The target is dynein light chain: MSERKAVIKNADMSEEMQQDSVECATQALEKYNIEKDIAAHIKKEFDKKYNPTWHCIVGRNFGSYVTHETKHFIYFYLGQVAILLFKSG

The starting nanobody, numbered sequentially rather than by an antibody scheme, is: EVQLVESGGGLVQPGGSLRLSCAASGFTFSSYAMSWVRQAPGKGLEWIGRIRRRGFTYYNPSLESLVTISRDNSKNTLYLQMNSLRAEDTATYYCARVNFKIIDKIYYRYMDVWGQGTTVTVSS

All structures and binding changes here come from a computational assessment of predicted interfaces, not from measurement.

Trial 1 makes the replacement F56L in the binder's CDR2, and computed binding goes down. F56 rests against target D20, K49 and Y50, whereas the leucine variant cannot be placed reliably. Leucine is still hydrophobic, but probably covers this patch less well than a broad aromatic ring. The starting design remains the running best.

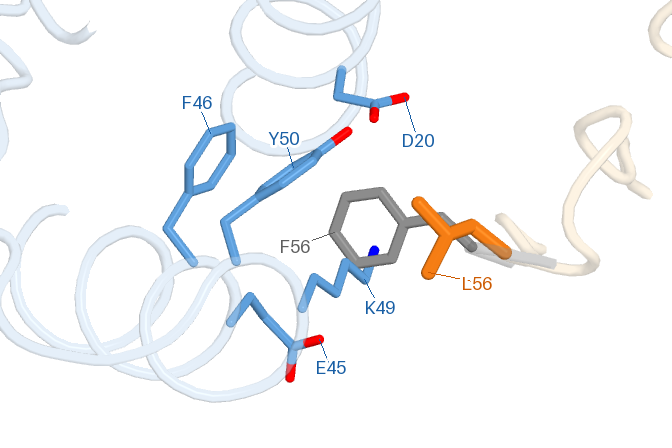
F56L is shown with the old side chain in gray, the new one in orange, and target D20, E45, F46, K49 and Y50 in blue. These views use one predicted model apiece and draw its polar contacts as dashes; only those that persist from model to model count as bonds in the text.

Trial 2 combines Y58K in CDR2 with R109K in CDR3 and is computed to be strongly unfavorable. Y58 hydrogen-bonds to target D20 and lies against E23, C24 and Q27 of the same helix, while binder R109 forms salt bridges with target E3 and E23. The variant's pose is uncertain. Losing either the tyrosine ring or arginine's forked guanidinium group could be responsible.

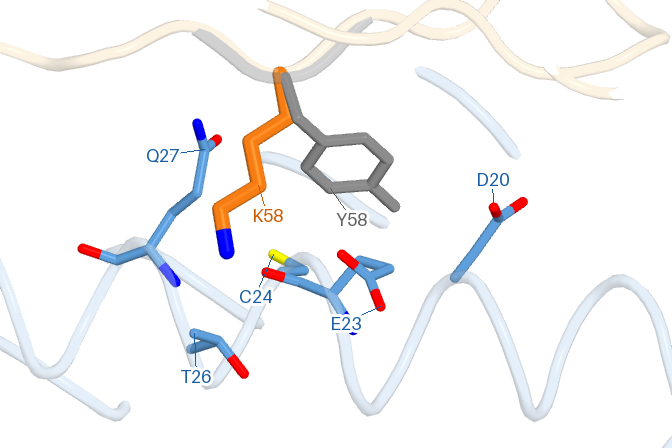
Y58K, with the variant overlaid on the earlier pose, appears beside target D20, E23, C24 and Q27.

Trial 3 tests R109N alone, and computed binding drops sharply. No dependable pose emerges, but asparagine is short and neutral and cannot reproduce the salt bridges to target E3 and E23. These glutamates seem to need a long, positively charged partner.

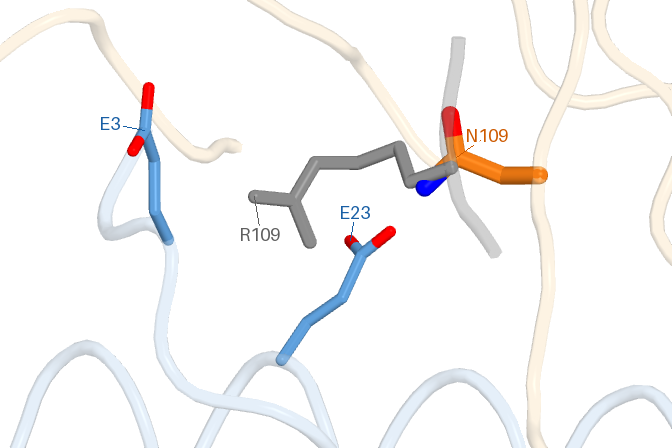
R109N is shown with target E3 and E23.

In trial 4, the CDR3 replacements I102W and R109I are computed to be highly unfavorable. Binder I102 touches target I8, and the new contacts cannot be predicted with confidence. Isoleucine at 109 again removes the charge facing the target's glutamates, which could explain the result whether or not the bulky tryptophan fits.

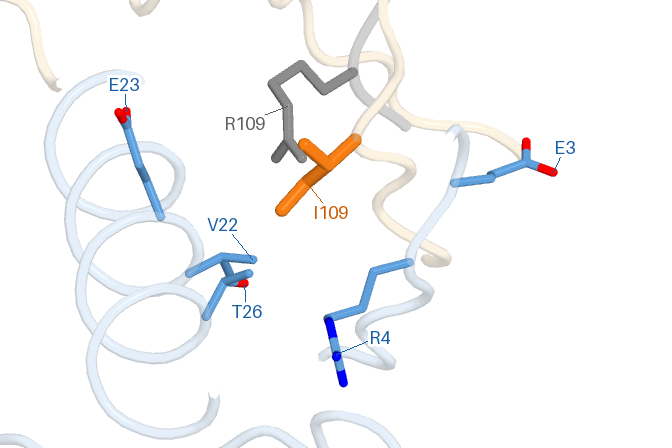
R109I appears among target E3, R4, V22, E23 and T26.

Trial 5 pairs R54K with F56M in CDR2, and computed binding falls. R54 only grazes target E16, whereas F56 sits against target D20, K49 and Y50. That makes the lost ring the likelier cause, though the variant has no reliable pose and the two effects cannot be separated.

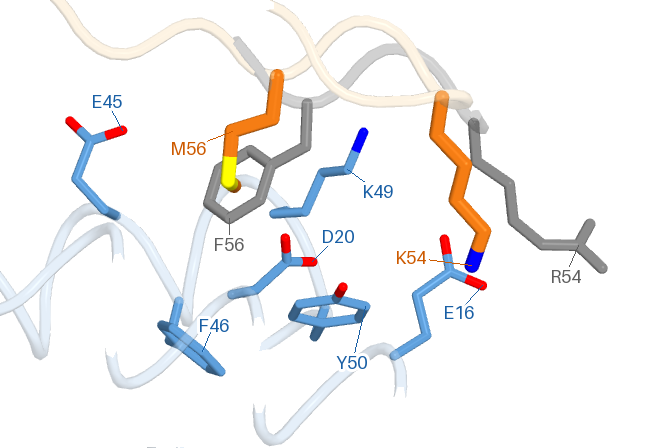
F56M and R54K are shown near target E16, D20, K49 and Y50.

Trial 6, K105Y in CDR3, is computed to be unfavorable. K105 lies against target I8, pairs with it backbone to backbone, and hydrogen-bonds to the backbone of target K9. Where tyrosine would sit is unclear. It keeps the same backbone groups, so the cost may lie in its bulk or the lost charge.

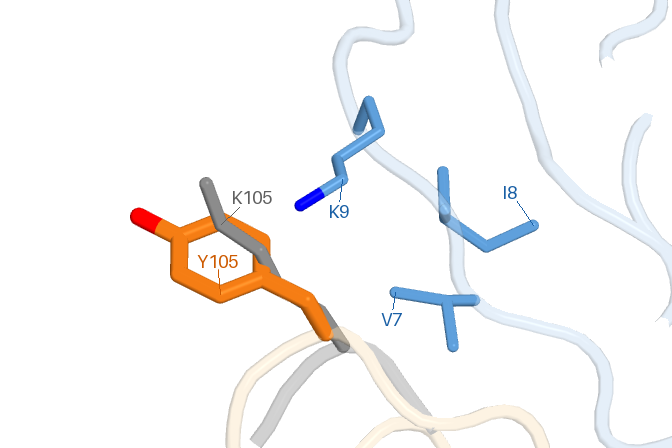
K105Y is drawn beside target V7, I8 and K9.

Trial 7 introduces R52G in CDR2, and computed binding goes up. R52 forms a salt bridge with target D20 and hydrogen-bonds to target Q19 and the E16 backbone, while glycine makes no lasting contact. However, the binder shifts its pose. Its W47 now meets target M1, its R50 gains a salt bridge to target E3, and its R53 gains one to target D20. In exchange, F56 leaves target K49, and Y58 leaves target E23 and C24. Removing a large side chain may let the loop settle into a better arrangement, even when that side chain looks useful. R52G is carried forward in the running best.

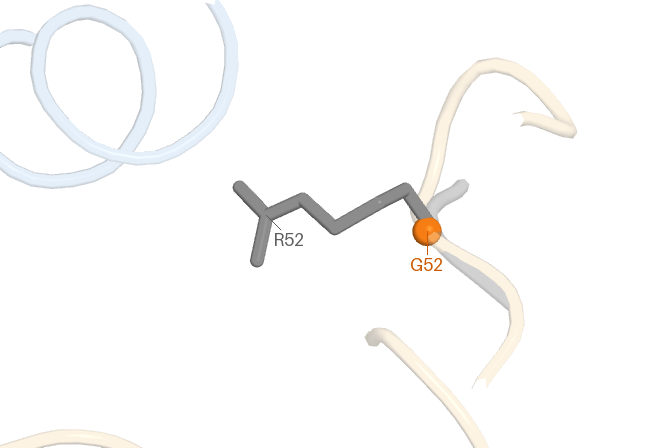
R52G is shown with the old binder overlaid on the new pose and no target residue near enough to draw.

With V98T and F100Y in CDR3, trial 8 sends computed binding up substantially. Neither valine nor threonine at 98 keeps in touch with the target. Y100 retains phenylalanine's packing against target E15 and Q19 and adds a hydrogen bond to the E15 backbone. In CDR2, R53 gains packing against target E16, while R54 settles against target D20 and hydrogen-bonds to target Y50. Both arginines escape the nearby positive charge of target K49, although R54 gives up a salt bridge to target E45. The new hydroxyl at 100 is a plausible contributor, but T98 could also help by shaping the loop. Both replacements join R52G in the running best.

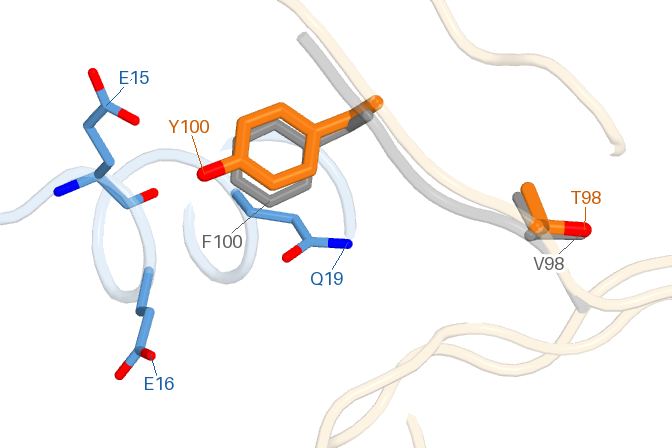
F100Y and V98T are shown with target E15, E16 and Q19.

Trial 9 makes the replacement K105Q, which is computed to be strongly unfavorable. Glutamine keeps the backbone pairing with target I8 and adds hydrogen bonds to the target backbone at I8 and K9. Elsewhere, binder R53 and I102 gain contacts, while binder T57 loses its hydrogen bond to target Q27. These changes do not readily explain so large a drop. Since tyrosine also fares worse here, lysine's charge may matter near this largely acidic surface.

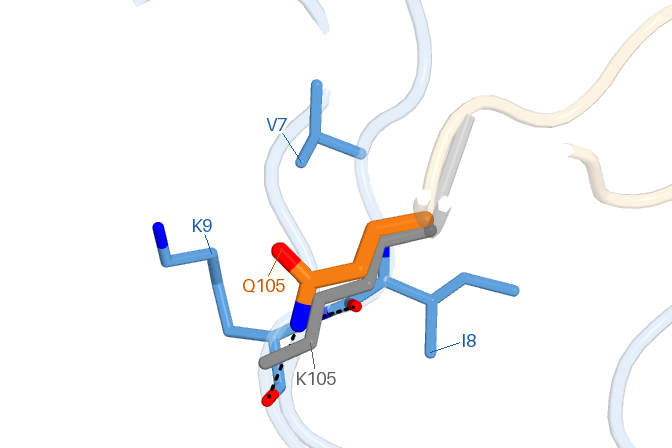
K105Q appears alongside target V7, I8 and K9.

Trial 10 tries Y100H, and computed binding falls steeply. Histidine hydrogen-bonds to target E15 and Q19, but loses tyrosine's packing on E15 and its bond to that residue's backbone. Binder R54 also loses its bond to target Y50, and F56 leaves target D20 and K49. The smaller ring may lack the reach to hold the same pose.

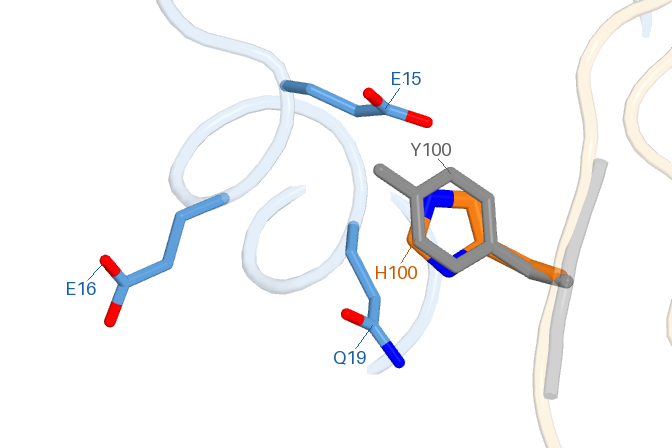
Y100H is drawn with target E15, E16 and Q19.

In trial 11, R53K and F56S together are computed to be very unfavorable. R53 forms salt bridges with target E16 and D20, whereas lysine merely brushes target E16 and Q19. In the running best, F56 spans two target helices, touching D20, E23, C24, Q27, E45 and K49, and serine only just reaches Q27. Neighboring binder R54 loses contacts too. Much of CDR2's hold disappears, and both replacements could contribute.

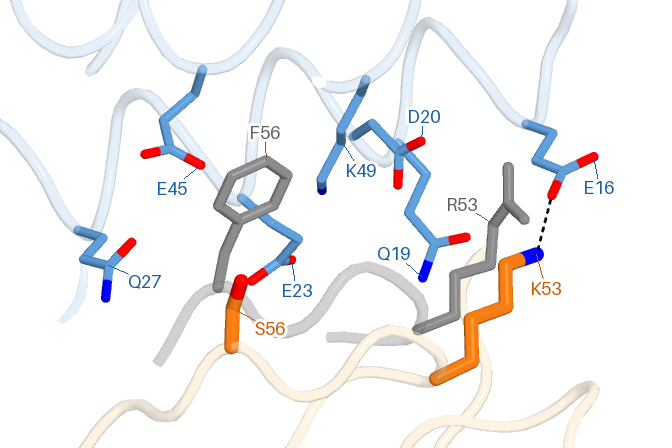
F56S and R53K are shown among target E16, Q19, D20, E23, Q27, E45 and K49.

Trial 12 combines R53G and T57E in CDR2, and computed binding goes far down. Glycine gives up the salt bridges to target E16 and D20, although binder R54 picks up the one to E16. At 57, the hydrogen bond to target Q27 now comes from the backbone, and F56 loses touch with that glutamine. Removing a positive charge while adding a negative one probably suits this acidic helix poorly.

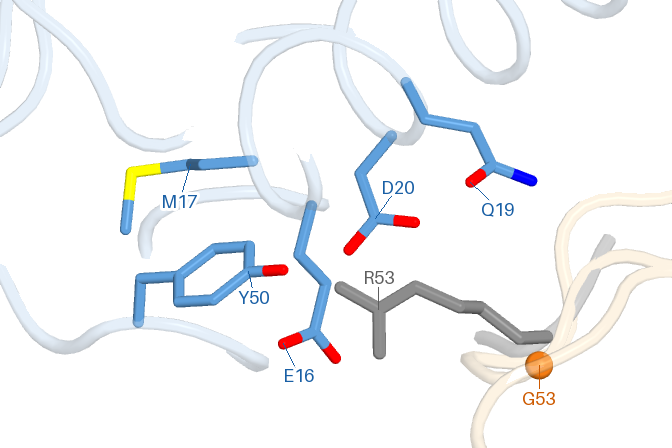
R53G appears near target E16, M17, Q19, D20 and Y50.

Trial 13, Y107Q in CDR3, brings a large fall in computed binding. Y107 pairs its backbone with target A6, lays its ring against target A6, Q19 and V22, and hydrogen-bonds to target E23. The variant cannot be positioned with confidence. Glutamine can form hydrogen bonds, but presumably cannot fill the space between strand and helix as the ring does.

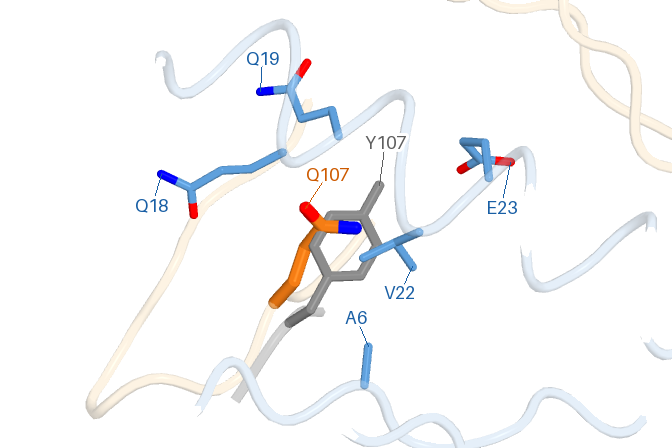
Y107Q is shown with target A6, Q18, Q19, V22 and E23.

Trial 14 joins R53K to the CDR3 replacement I106F and is computed to be strongly unfavorable. Lysine keeps the salt bridge to target E16 and adds a hydrogen bond to target Q19, but loses the bridge to target D20. F106 retains isoleucine's contact with target K5 and also reaches target V7. Meanwhile, T57 loses its bond to target Q27, and Y100 its packing on target E15. The gains apparently do not offset the losses, though neither replacement can be blamed alone.

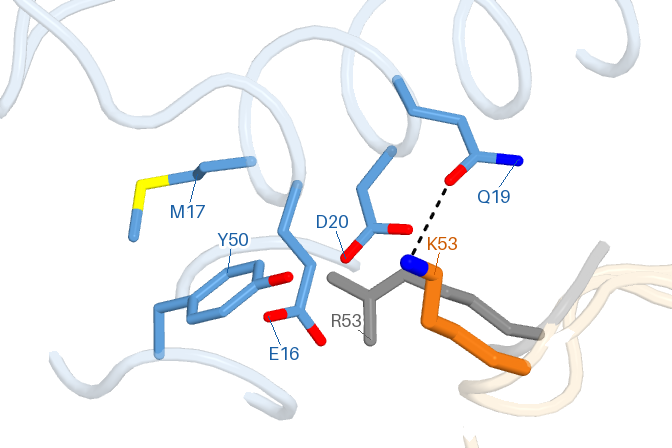
R53K is drawn beside target E16, M17, Q19, D20 and Y50.

With R53I and Y100F in trial 15, computed binding declines sharply. Isoleucine cannot form arginine's salt bridges and only skims target D20. Phenylalanine still rests on target E15 and Q19 but has no hydroxyl for the E15 backbone. Binder R54 and T57 lose their hydrogen bonds as well. The result fits a role for polar contacts at both replaced positions without showing which matters more.

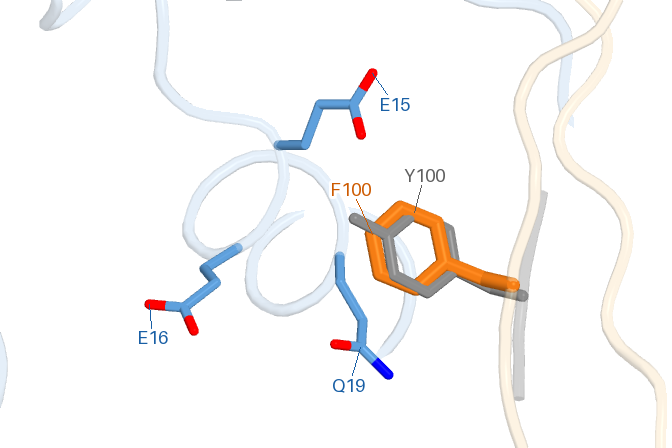
Y100F appears with target E15, E16 and Q19.

Trial 16 pairs Y58H with I106F, a combination computed to be highly unfavorable. In the running best, Y58 lies against target E3, T26 and E30. Histidine instead hydrogen-bonds to target E23 and touches target E23, T26 and Q27, while F106 again adds target V7. Lost tyrosine packing may be the cost, but I106F is also present in trial 14 and could itself be harmful.

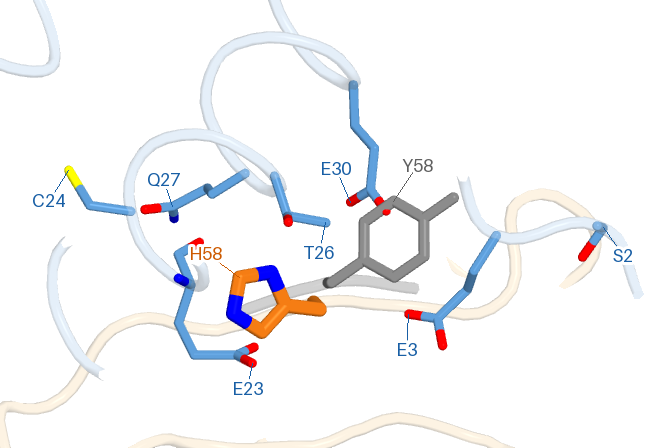
Y58H is shown among target E3, E23, T26, Q27 and E30.

Trial 17 makes the replacement Y107W, and computed binding goes down by a wide margin. There is no trustworthy pose to inspect. Tryptophan may be too bulky for the space beside target A6, Q19 and V22, and it has no hydroxyl to offer target E23. Together with Y107Q, this suggests that the site needs tyrosine's particular combination of shape and polarity.

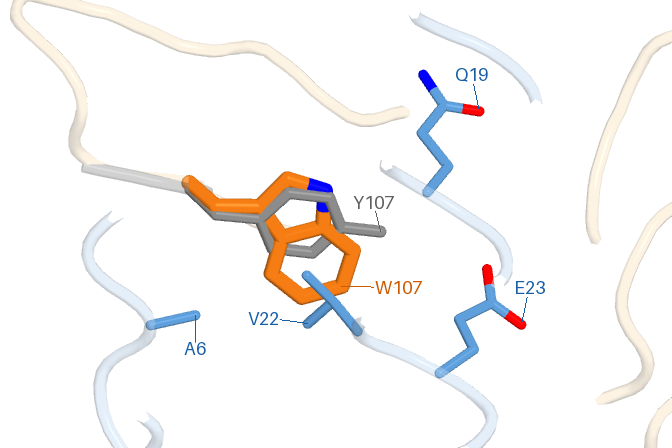
Y107W is drawn with target A6, Q19, V22 and E23.

The overall best is the design from trial 8, carrying R52G, V98T and F100Y. Its computed binding is far above that of the start, and its interface is predicted with confidence.

Its sequence is: EVQLVESGGGLVQPGGSLRLSCAASGFTFSSYAMSWVRQAPGKGLEWIGRIGRRGFTYYNPSLESLVTISRDNSKNTLYLQMNSLRAEDTATYYCARTNYKIIDKIYYRYMDVWGQGTTVTVSS

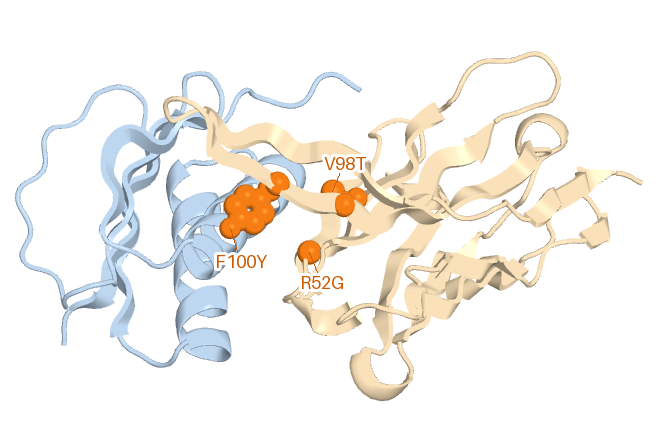
The whole final complex shows the target in pale blue, the binder in pale orange, and the side chains that differ from the start as orange spheres.

The predictions favor a binder that meets this target's acidic surface with arginines. Binder R50 and R109 pair with target E3 and E23, R53 with target E16 and D20, and R54 with target D20. Aromatic residues supply much of the packing: F56 across two helices, Y58 beside target T26 and E30, and Y100 and Y107, which also hydrogen-bond to the target's E15 backbone and E23 respectively. Binder K105 and Y107 pair their backbones with the target strand at I8 and A6, and lysine is the preferred side chain of those tried at 105. Glycine is favored over arginine at 52, while T98 is supported only as part of a pair with Y100.

The predictions argue against removing the positive charge at binder positions 105 and 109, and probably 53, against giving up the ring at 56, and against assuming that another aromatic can stand in for tyrosine at 100 or 107. Extra local contacts alone are a poor guide, so each replacement should be judged by its predicted effect on the whole interface.